Substitutions in a minibinder against bacterial ammonia monooxygenase

Target, bacterial ammonia monooxygenase: MSALGSKLRKLEGGRVAFMCPGCQQAHHVTVDGSRGWTFNGDGDRPTFSPSVLVSGTVPITDEEHARLMAGEKIEPVSLICHSFVTDGRIRFLNDCTHDLAGKTMDLPDWPGRAA

Starting minibinder: MTEDEYYELREKYYKAYEKIAKERGYSMEPYFEAYEDDGKLVAFIEIELYDGNQVVIKYVVEKQ

Here is the predicted structure of the unmutated complex.
């Protein structure tokens, strides 16, 4: 990862990441090539098009990881996060499974590593 | 961390999750990255286990 303004990080494979305040984890968007998202090139006030849809599983906690290593089965927790990112703000659609469904707010600054 | 510590850490998580994946019939998608911060490596490790097209386990570690 390398910094791209205050809100984004560049990843391998022509991807960028932003920190989602609803999921408390990074979401990745492919912006390189003809089949990716349109990106305005602004790492302080990013705009991506079309919407960003993430479906999957909430990452397990360190406690759940320890239980998994001890042989326990950990039940997956489903995640849907559907948003528009425009001019550095994120608008969550109502189909999100997290607390910020239907709300709009500024994207957080990318958290400092180790700090 | 040092470069040696980074490779030891990623191998530890890779082997642990690979064992679980084989035992439970999941496929594994590991992602490992190290970047330098103030002269020291920071490890970013993200492992996803899949049952078909569904992520059934996702674990993320970021450690200096």
């Amino acid at each position: 990862m390398s910094a791209l303004g205050s809100k984004l990080r560049k990843l391998e494979g022509g991807r960028v990441a932003f920190m989602c305040p609803g999921c408390q984890q990074a979401h990745h968007v492919t912006v390189d090539g003809s089949r990716g998202w349109t990106f305005n090139g602004d790492g302080d006030r990013p705009t991506f098009s079309p919407s960003v849809l993430v479906s999957g599983t909430v990452p397990i906690t360190d406690e759940e990881h320890a239980r998994l290593m001890a042989g326990e089965k950990i039940e997956p927790v489903s995640l849907i996060c559907h948003s528009f990112v425009t001019d550095g703000r994120i608008r969550f659609l109502n189909d999100c499974t997290h607390d910020l469904a239907g709300k709009t707010m500024d994207l957080p600054d990318w958290p400092g590593r180790a700090a | 961390m040092t470069e040696d510590e980074y490779y030891e850490l990623r191998e530890k998580y890779y082997k642990a999750y690979e064992k679980i994946a084989k035992e439970r019939g999941y496929s594994m998608e590991p992602y490992f990255e190290a970047y330098e911060d103030d002269g020291k490596l920071v490890a970013f490790i993200e492992i996803e286990l899949y049952d078909g097209n569904q992520v059934v386990i996702k674990y993320v570690v970021e450690k200096q």

All structures and binding effects here are model predictions, and experiments might show something different.

The first variant carries F44K in the binder's second strand, where phenylalanine has no consistent contact with the target. Predicted binding is essentially unchanged, and the starting design remains the running best. Lysine finds no lasting partner either, which probably explains why such a different side chain is tolerated at this stage.

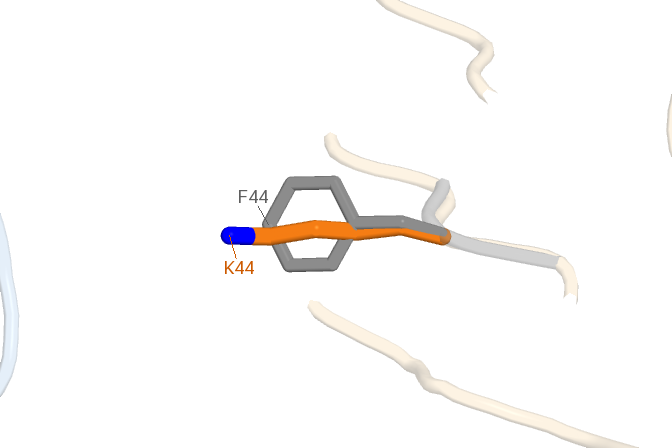
F44K, with the old binder overlaid on the new pose and no target residue near enough to draw; close-ups show old side chains in gray, new ones in orange and target residues in blue. These views use one predicted model apiece and draw its polar contacts as dashes; the text goes by what most predictions agree on, which may be fewer bonds.

K58H changes a third-strand lysine that hydrogen bonds to target Q25, rests against P59 and pairs its backbone with that of I60. The variant is an equally good predicted binder and is not kept. Histidine trades the Q25 bond for one to the backbone of target T57 and preserves the rest, suggesting that backbone pairing and packing matter more here than the particular polar partner.

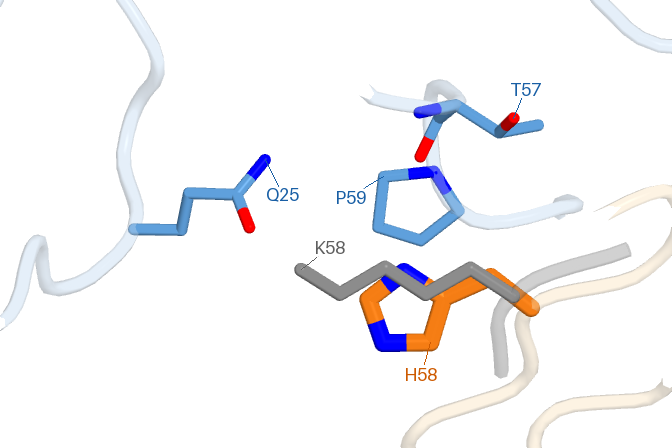
K58H beside target Q25, T57 and P59.

Y31M and V42S, in the first and second strands, replace residues that have no persistent target contact. This variant is predicted to bind better and becomes the running best. Binder M31 now lies against target H28, while binder S42 just grazes target G112. The flexible methionine may reach a surface that tyrosine does not, but neither substitution is tested alone, so the gain belongs to the pair.

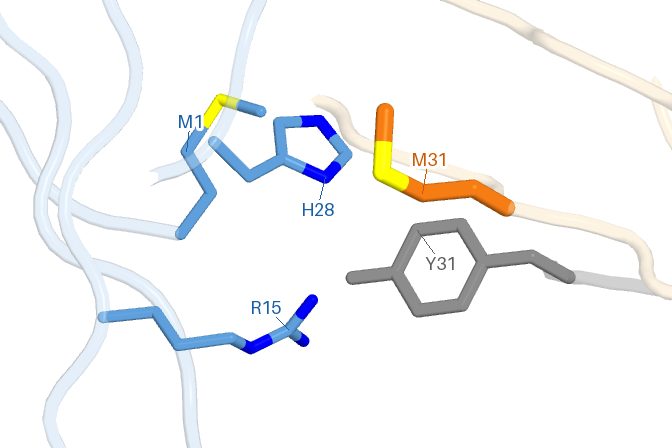
Y31M with target M1, R15 and H28.

I20L and R24K both fall in the binder's first helix. The isoleucine sits against target L68 and M69, and the arginine hydrogen bonds to the backbone of target G71 and E72. By the model, the variant is less likely to bind than the running best, and it is dropped. Leucine keeps only L68, lysine makes no stable contact, and binder A16 loses target M69. Either the reduced packing or the missing hydrogen bonds could be responsible.

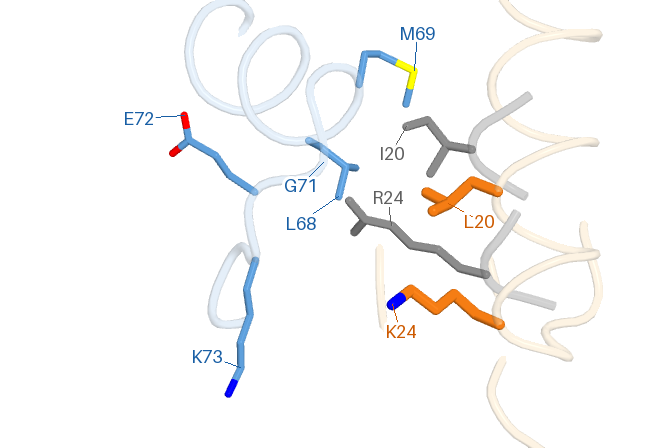
I20L and R24K with target L68, M69, G71, E72 and K73.

V56W enlarges a third-strand valine that only brushes target I74 and P76. The result is a poorer predicted binder, so valine stays. Tryptophan does settle against P76, but the neighboring binder V55 loses its packing with target T57. The bulky ring may gain its contact at the expense of the strand's fit.

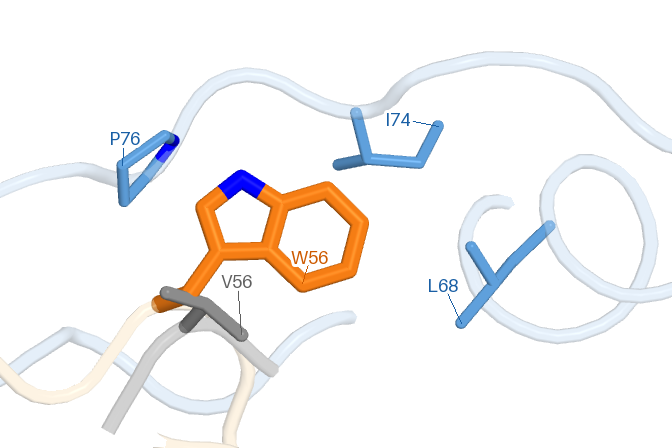
V56W near target L68, I74 and P76.

Y17H alters a helix tyrosine that hydrogen bonds to target H65 and lies against H65, L68 and M69. The variant is predicted to bind about as well as the running best, which stands. Histidine retains the hydrogen bond and the packing with H65 and M69, though not L68, while binder Y13 and A16 lose their contacts with target H65 and M69, respectively. A smaller aromatic ring that can hydrogen bond seems to do the essential work.

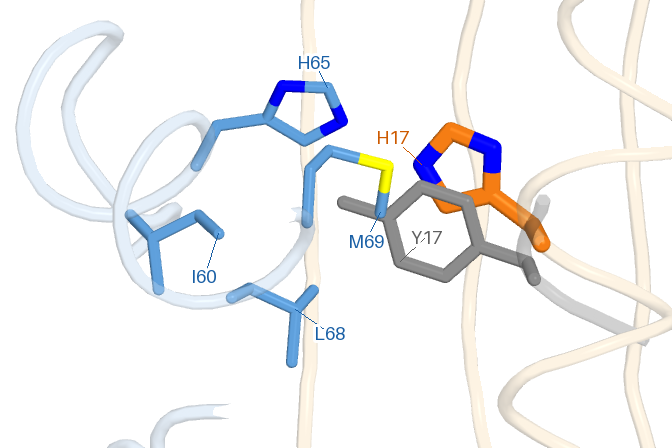
Y17H with target I60, H65, L68 and M69.

The next variant combines R24E in the helix with E46M in the second strand. The arginine bonds to the backbone of target G71 and E72, and the glutamate skims target Q25, A26 and H28. The combination is predicted to bind far worse and is discarded. Binder E24 forms a salt bridge with target K73, but binder M46 has no regular partner and binder I20 loses target M69. Glutamate cannot donate hydrogen bonds to backbone carbonyls, and the salt bridge may be a poor replacement, although E46M could share the blame.

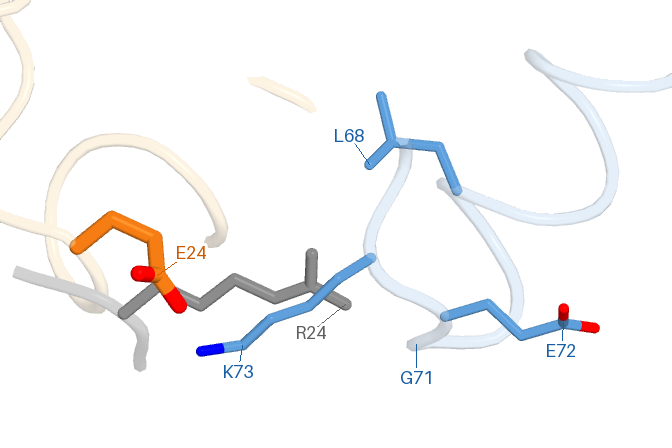
R24E with target L68, G71, E72 and K73.

R24K now appears alone, keeping the positive charge of the arginine that holds the backbone of target G71 and E72. It makes a poorer predicted binder, and arginine is retained. Lysine again has no lasting contact, so this substitution could account for the earlier loss alongside I20L. Charge is apparently not enough: arginine's broad guanidinium group is likely better shaped to bridge neighboring carbonyls.

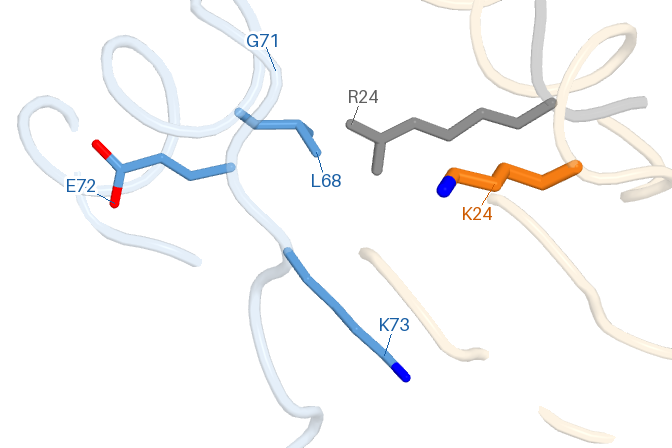
R24K with target L68, G71, E72 and K73.

I20V shortens the helix isoleucine that touches target L68 and M69. By the model, binding is about as likely as before, and the running best is unchanged. Valine keeps L68 and gives up M69, which suggests that reaching M69 from this position adds little.

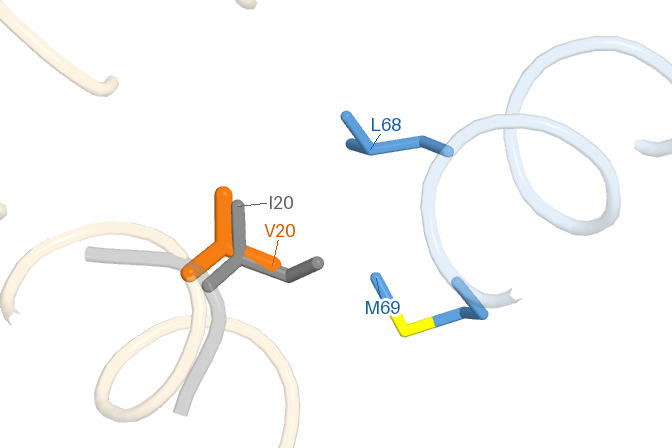
I20V beside target L68 and M69.

Y17S and V56M together replace the helix tyrosine that engages target H65, L68 and M69 and the strand valine at the fringe of target I74 and P76. The variant is far less likely to bind, by the model, and is set aside. It cannot be placed reliably on the target, so its contacts are unknown. Losing the aromatic ring is a plausible cause, but the effect of V56M cannot be separated out.

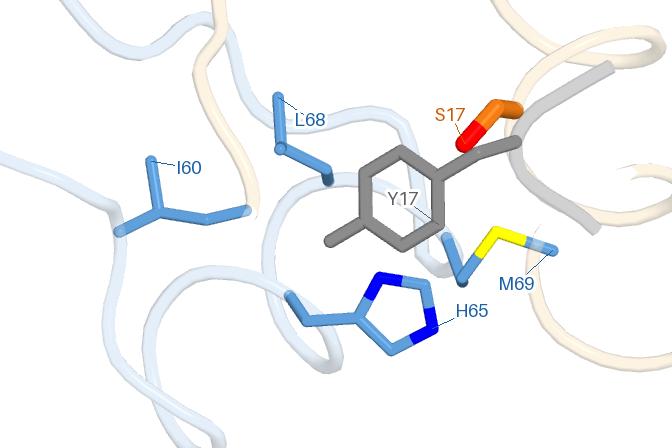
Y17S with target I60, H65, L68 and M69.

A16E puts a longer, charged side chain in place of a helix alanine that touches target M69. This is a better predicted binder, and it becomes the running best. Glutamate still meets M69, presumably through its hydrocarbon stem. Elsewhere, binder E33 gains a salt bridge with target R15 and a hydrogen bond to the backbone of target E12, while also nearing that residue's negative charge. Binder I20 loses its packing with target L68, and binder K58 its packing with target Q25. The gain may reflect a shift across the interface, since the local contact does not explain it.

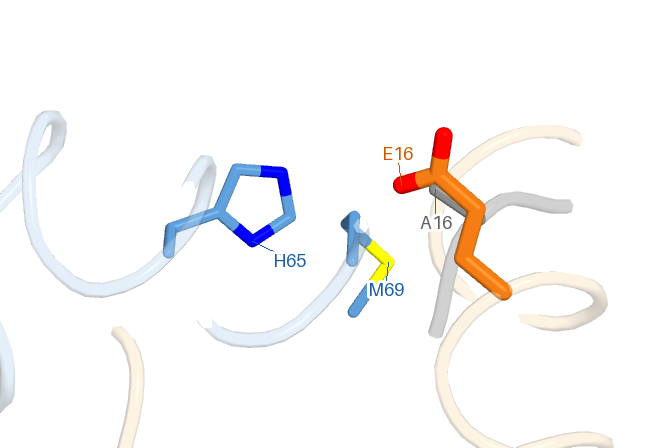
A16E beside target H65 and M69.

S42Y and E62G change the second and third strands. In the running best, the serine hydrogen bonds to target R113 and the glutamate lightly touches target M19. The pair gives a far poorer predicted binder and is not carried forward. Neither new residue holds a contact, binder E33 loses its bonds to target E12 and R15, and binder A34 loses backbone pairing with target M1. New hydrogen bonds from binder Y35 to the backbone of target P111, and from the backbone of binder V55 to target T57, do not compensate. Tyrosine's bulk or glycine's flexibility may unsettle the sheet's placement.

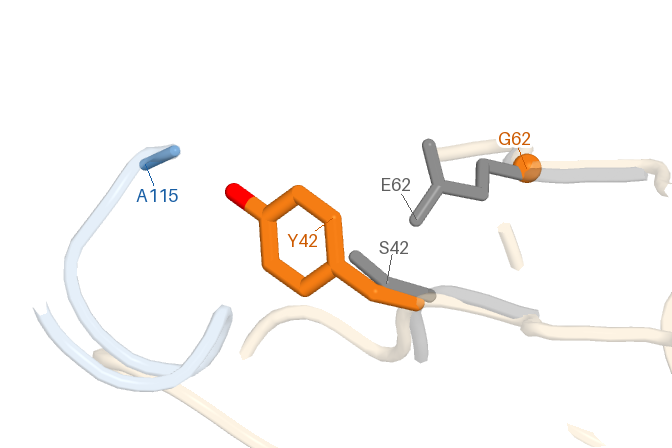
S42Y and E62G with target A115, the old binder overlaid on the new pose.

V60Q replaces a third-strand valine that rests on target P59. The model finds this variant more likely to bind, making it the running best. Glutamine lies against target Q25 and A26 and hydrogen bonds to the A26 backbone. Binder M31 also gains target L11, while binder Y35 loses a hydrogen bond to target R113. The longer side chain probably helps by bringing an amide to a backbone group that valine's side chain cannot bond with.

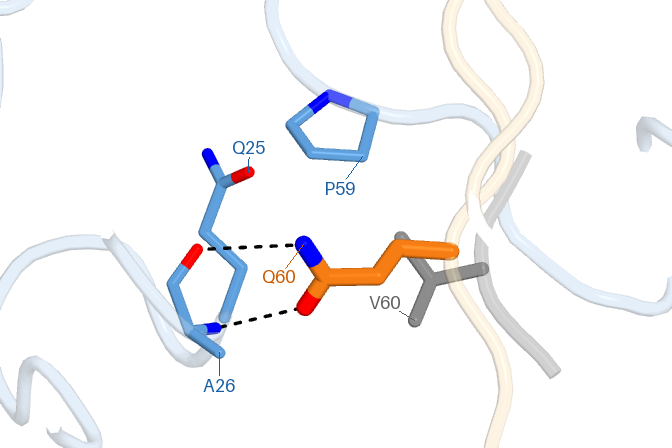
V60Q with target Q25, A26 and P59.

Y59L changes the adjacent binder tyrosine, which sits against target I60 and H65 and hydrogen bonds to D62. The variant is predicted to bind much worse, so tyrosine stays. Leucine makes only glancing contact with target I60. Along the strand, binder I57 loses target I60 and I74, binder V55 exchanges packing with target G56 for a backbone hydrogen bond to T57, and binder Q60 picks up target P59. The ring and hydroxyl together seem to seat this strand in a way that hydrophobicity alone does not.

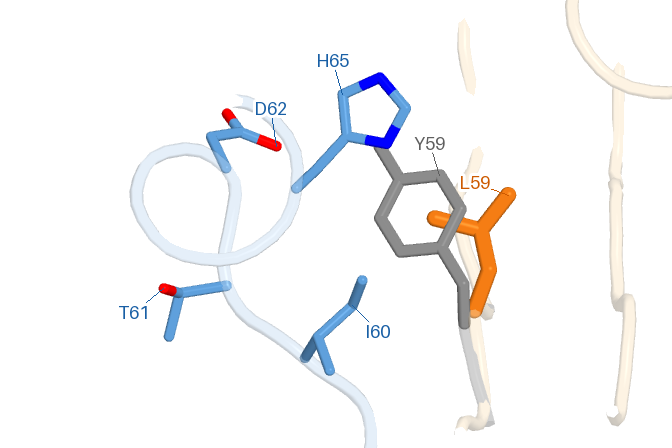
Y59L with target I60, T61, D62 and H65.

Y17R puts arginine in place of the helix tyrosine that bonds to target H65 and covers L68 and M69. By the model, binding becomes far less likely, and the running best holds. No dependable arrangement of the complex emerges, leaving no contacts to interpret. Since histidine is tolerated here, the site probably favors an aromatic ring over a long, charged side chain, even one able to hydrogen bond.

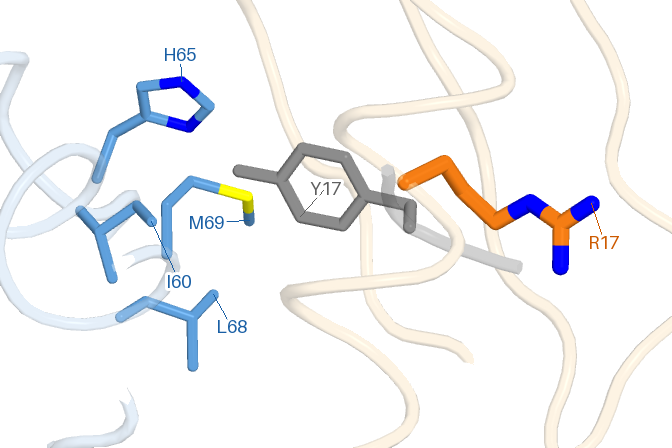
Y17R overlaid on the earlier design's pose, with target I60, H65, L68 and M69.

F44V and E46R both lie in the second strand. In the running best, the phenylalanine now nestles against target M1, A26 and W110, and the glutamate hydrogen bonds to target H28. The variant is a much poorer predicted binder and is rejected. Valine has no sustained contact and arginine only grazes H28. Binder M31 and E33 lose target L11, and E33 loses its bond to the target E12 backbone, though binder V55 gains a backbone bond to target T57. Either substitution could be responsible. The earlier tolerance of F44K comes from a design in which that position was not engaged, so it may no longer apply.

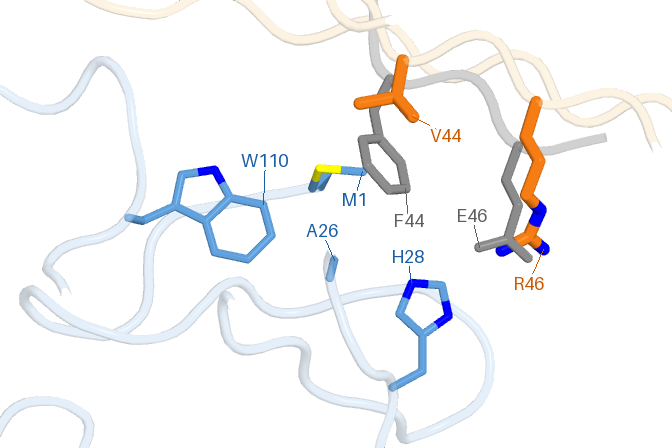
F44V and E46R with target M1, A26, H28 and W110.

The overall best design carries A16E, Y31M, V42S and V60Q. It is predicted to bind far better than the start, with a confidently modelled interface.

Its sequence is: MTEDEYYELREKYYKEYEKIAKERGYSMEPMFEAYEDDGKLSAFIEIELYDGNQVVIKYQVEKQ

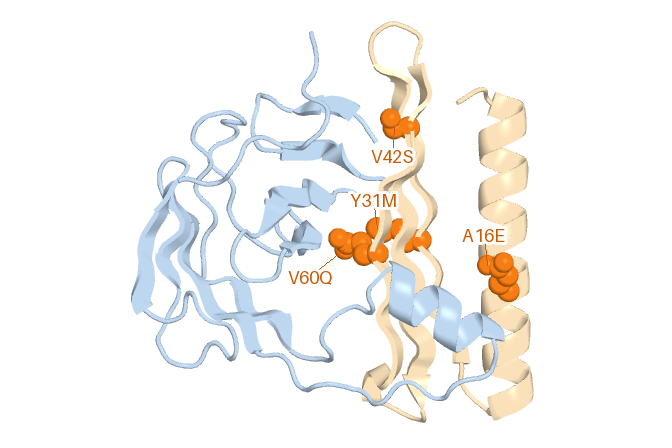
The whole final complex, with the target in pale blue, the binder in pale orange and side chains that differ from the start as orange spheres.

The predictions favor a binder that meets the target helix around H65 with aromatic side chains able to hydrogen bond. Binder position 17 suits tyrosine or histidine, and position 59 suits tyrosine, which also reaches target D62. Position 24 calls for arginine to hold the backbone of target G71 and E72. Glutamate is preferred to alanine at binder position 16, while position 20 accepts isoleucine or valine.

In the binder's sheet, the predictions favor backbone pairing between position 58 and target I60, hydrophobic packing from binder V55 and I57, and glutamine at position 60 to reach the target A26 backbone. Binder M31 and S42 are favored as a pair. The modelled interface also uses binder E33 against target R15, binder F44 against target M1, A26 and W110, and binder E46 against target H28, although none of these contacts is tested in isolation.

The predictions argue against lysine at binder position 24, arginine at 17, leucine at 59 and tryptophan at 56, and against the pairs R24E with E46M, Y17S with V56M, S42Y with E62G, and F44V with E46R. At the positions that anchor this interface, they favor preserving a side chain's shape and hydrogen bonding over merely matching its charge or hydrophobicity.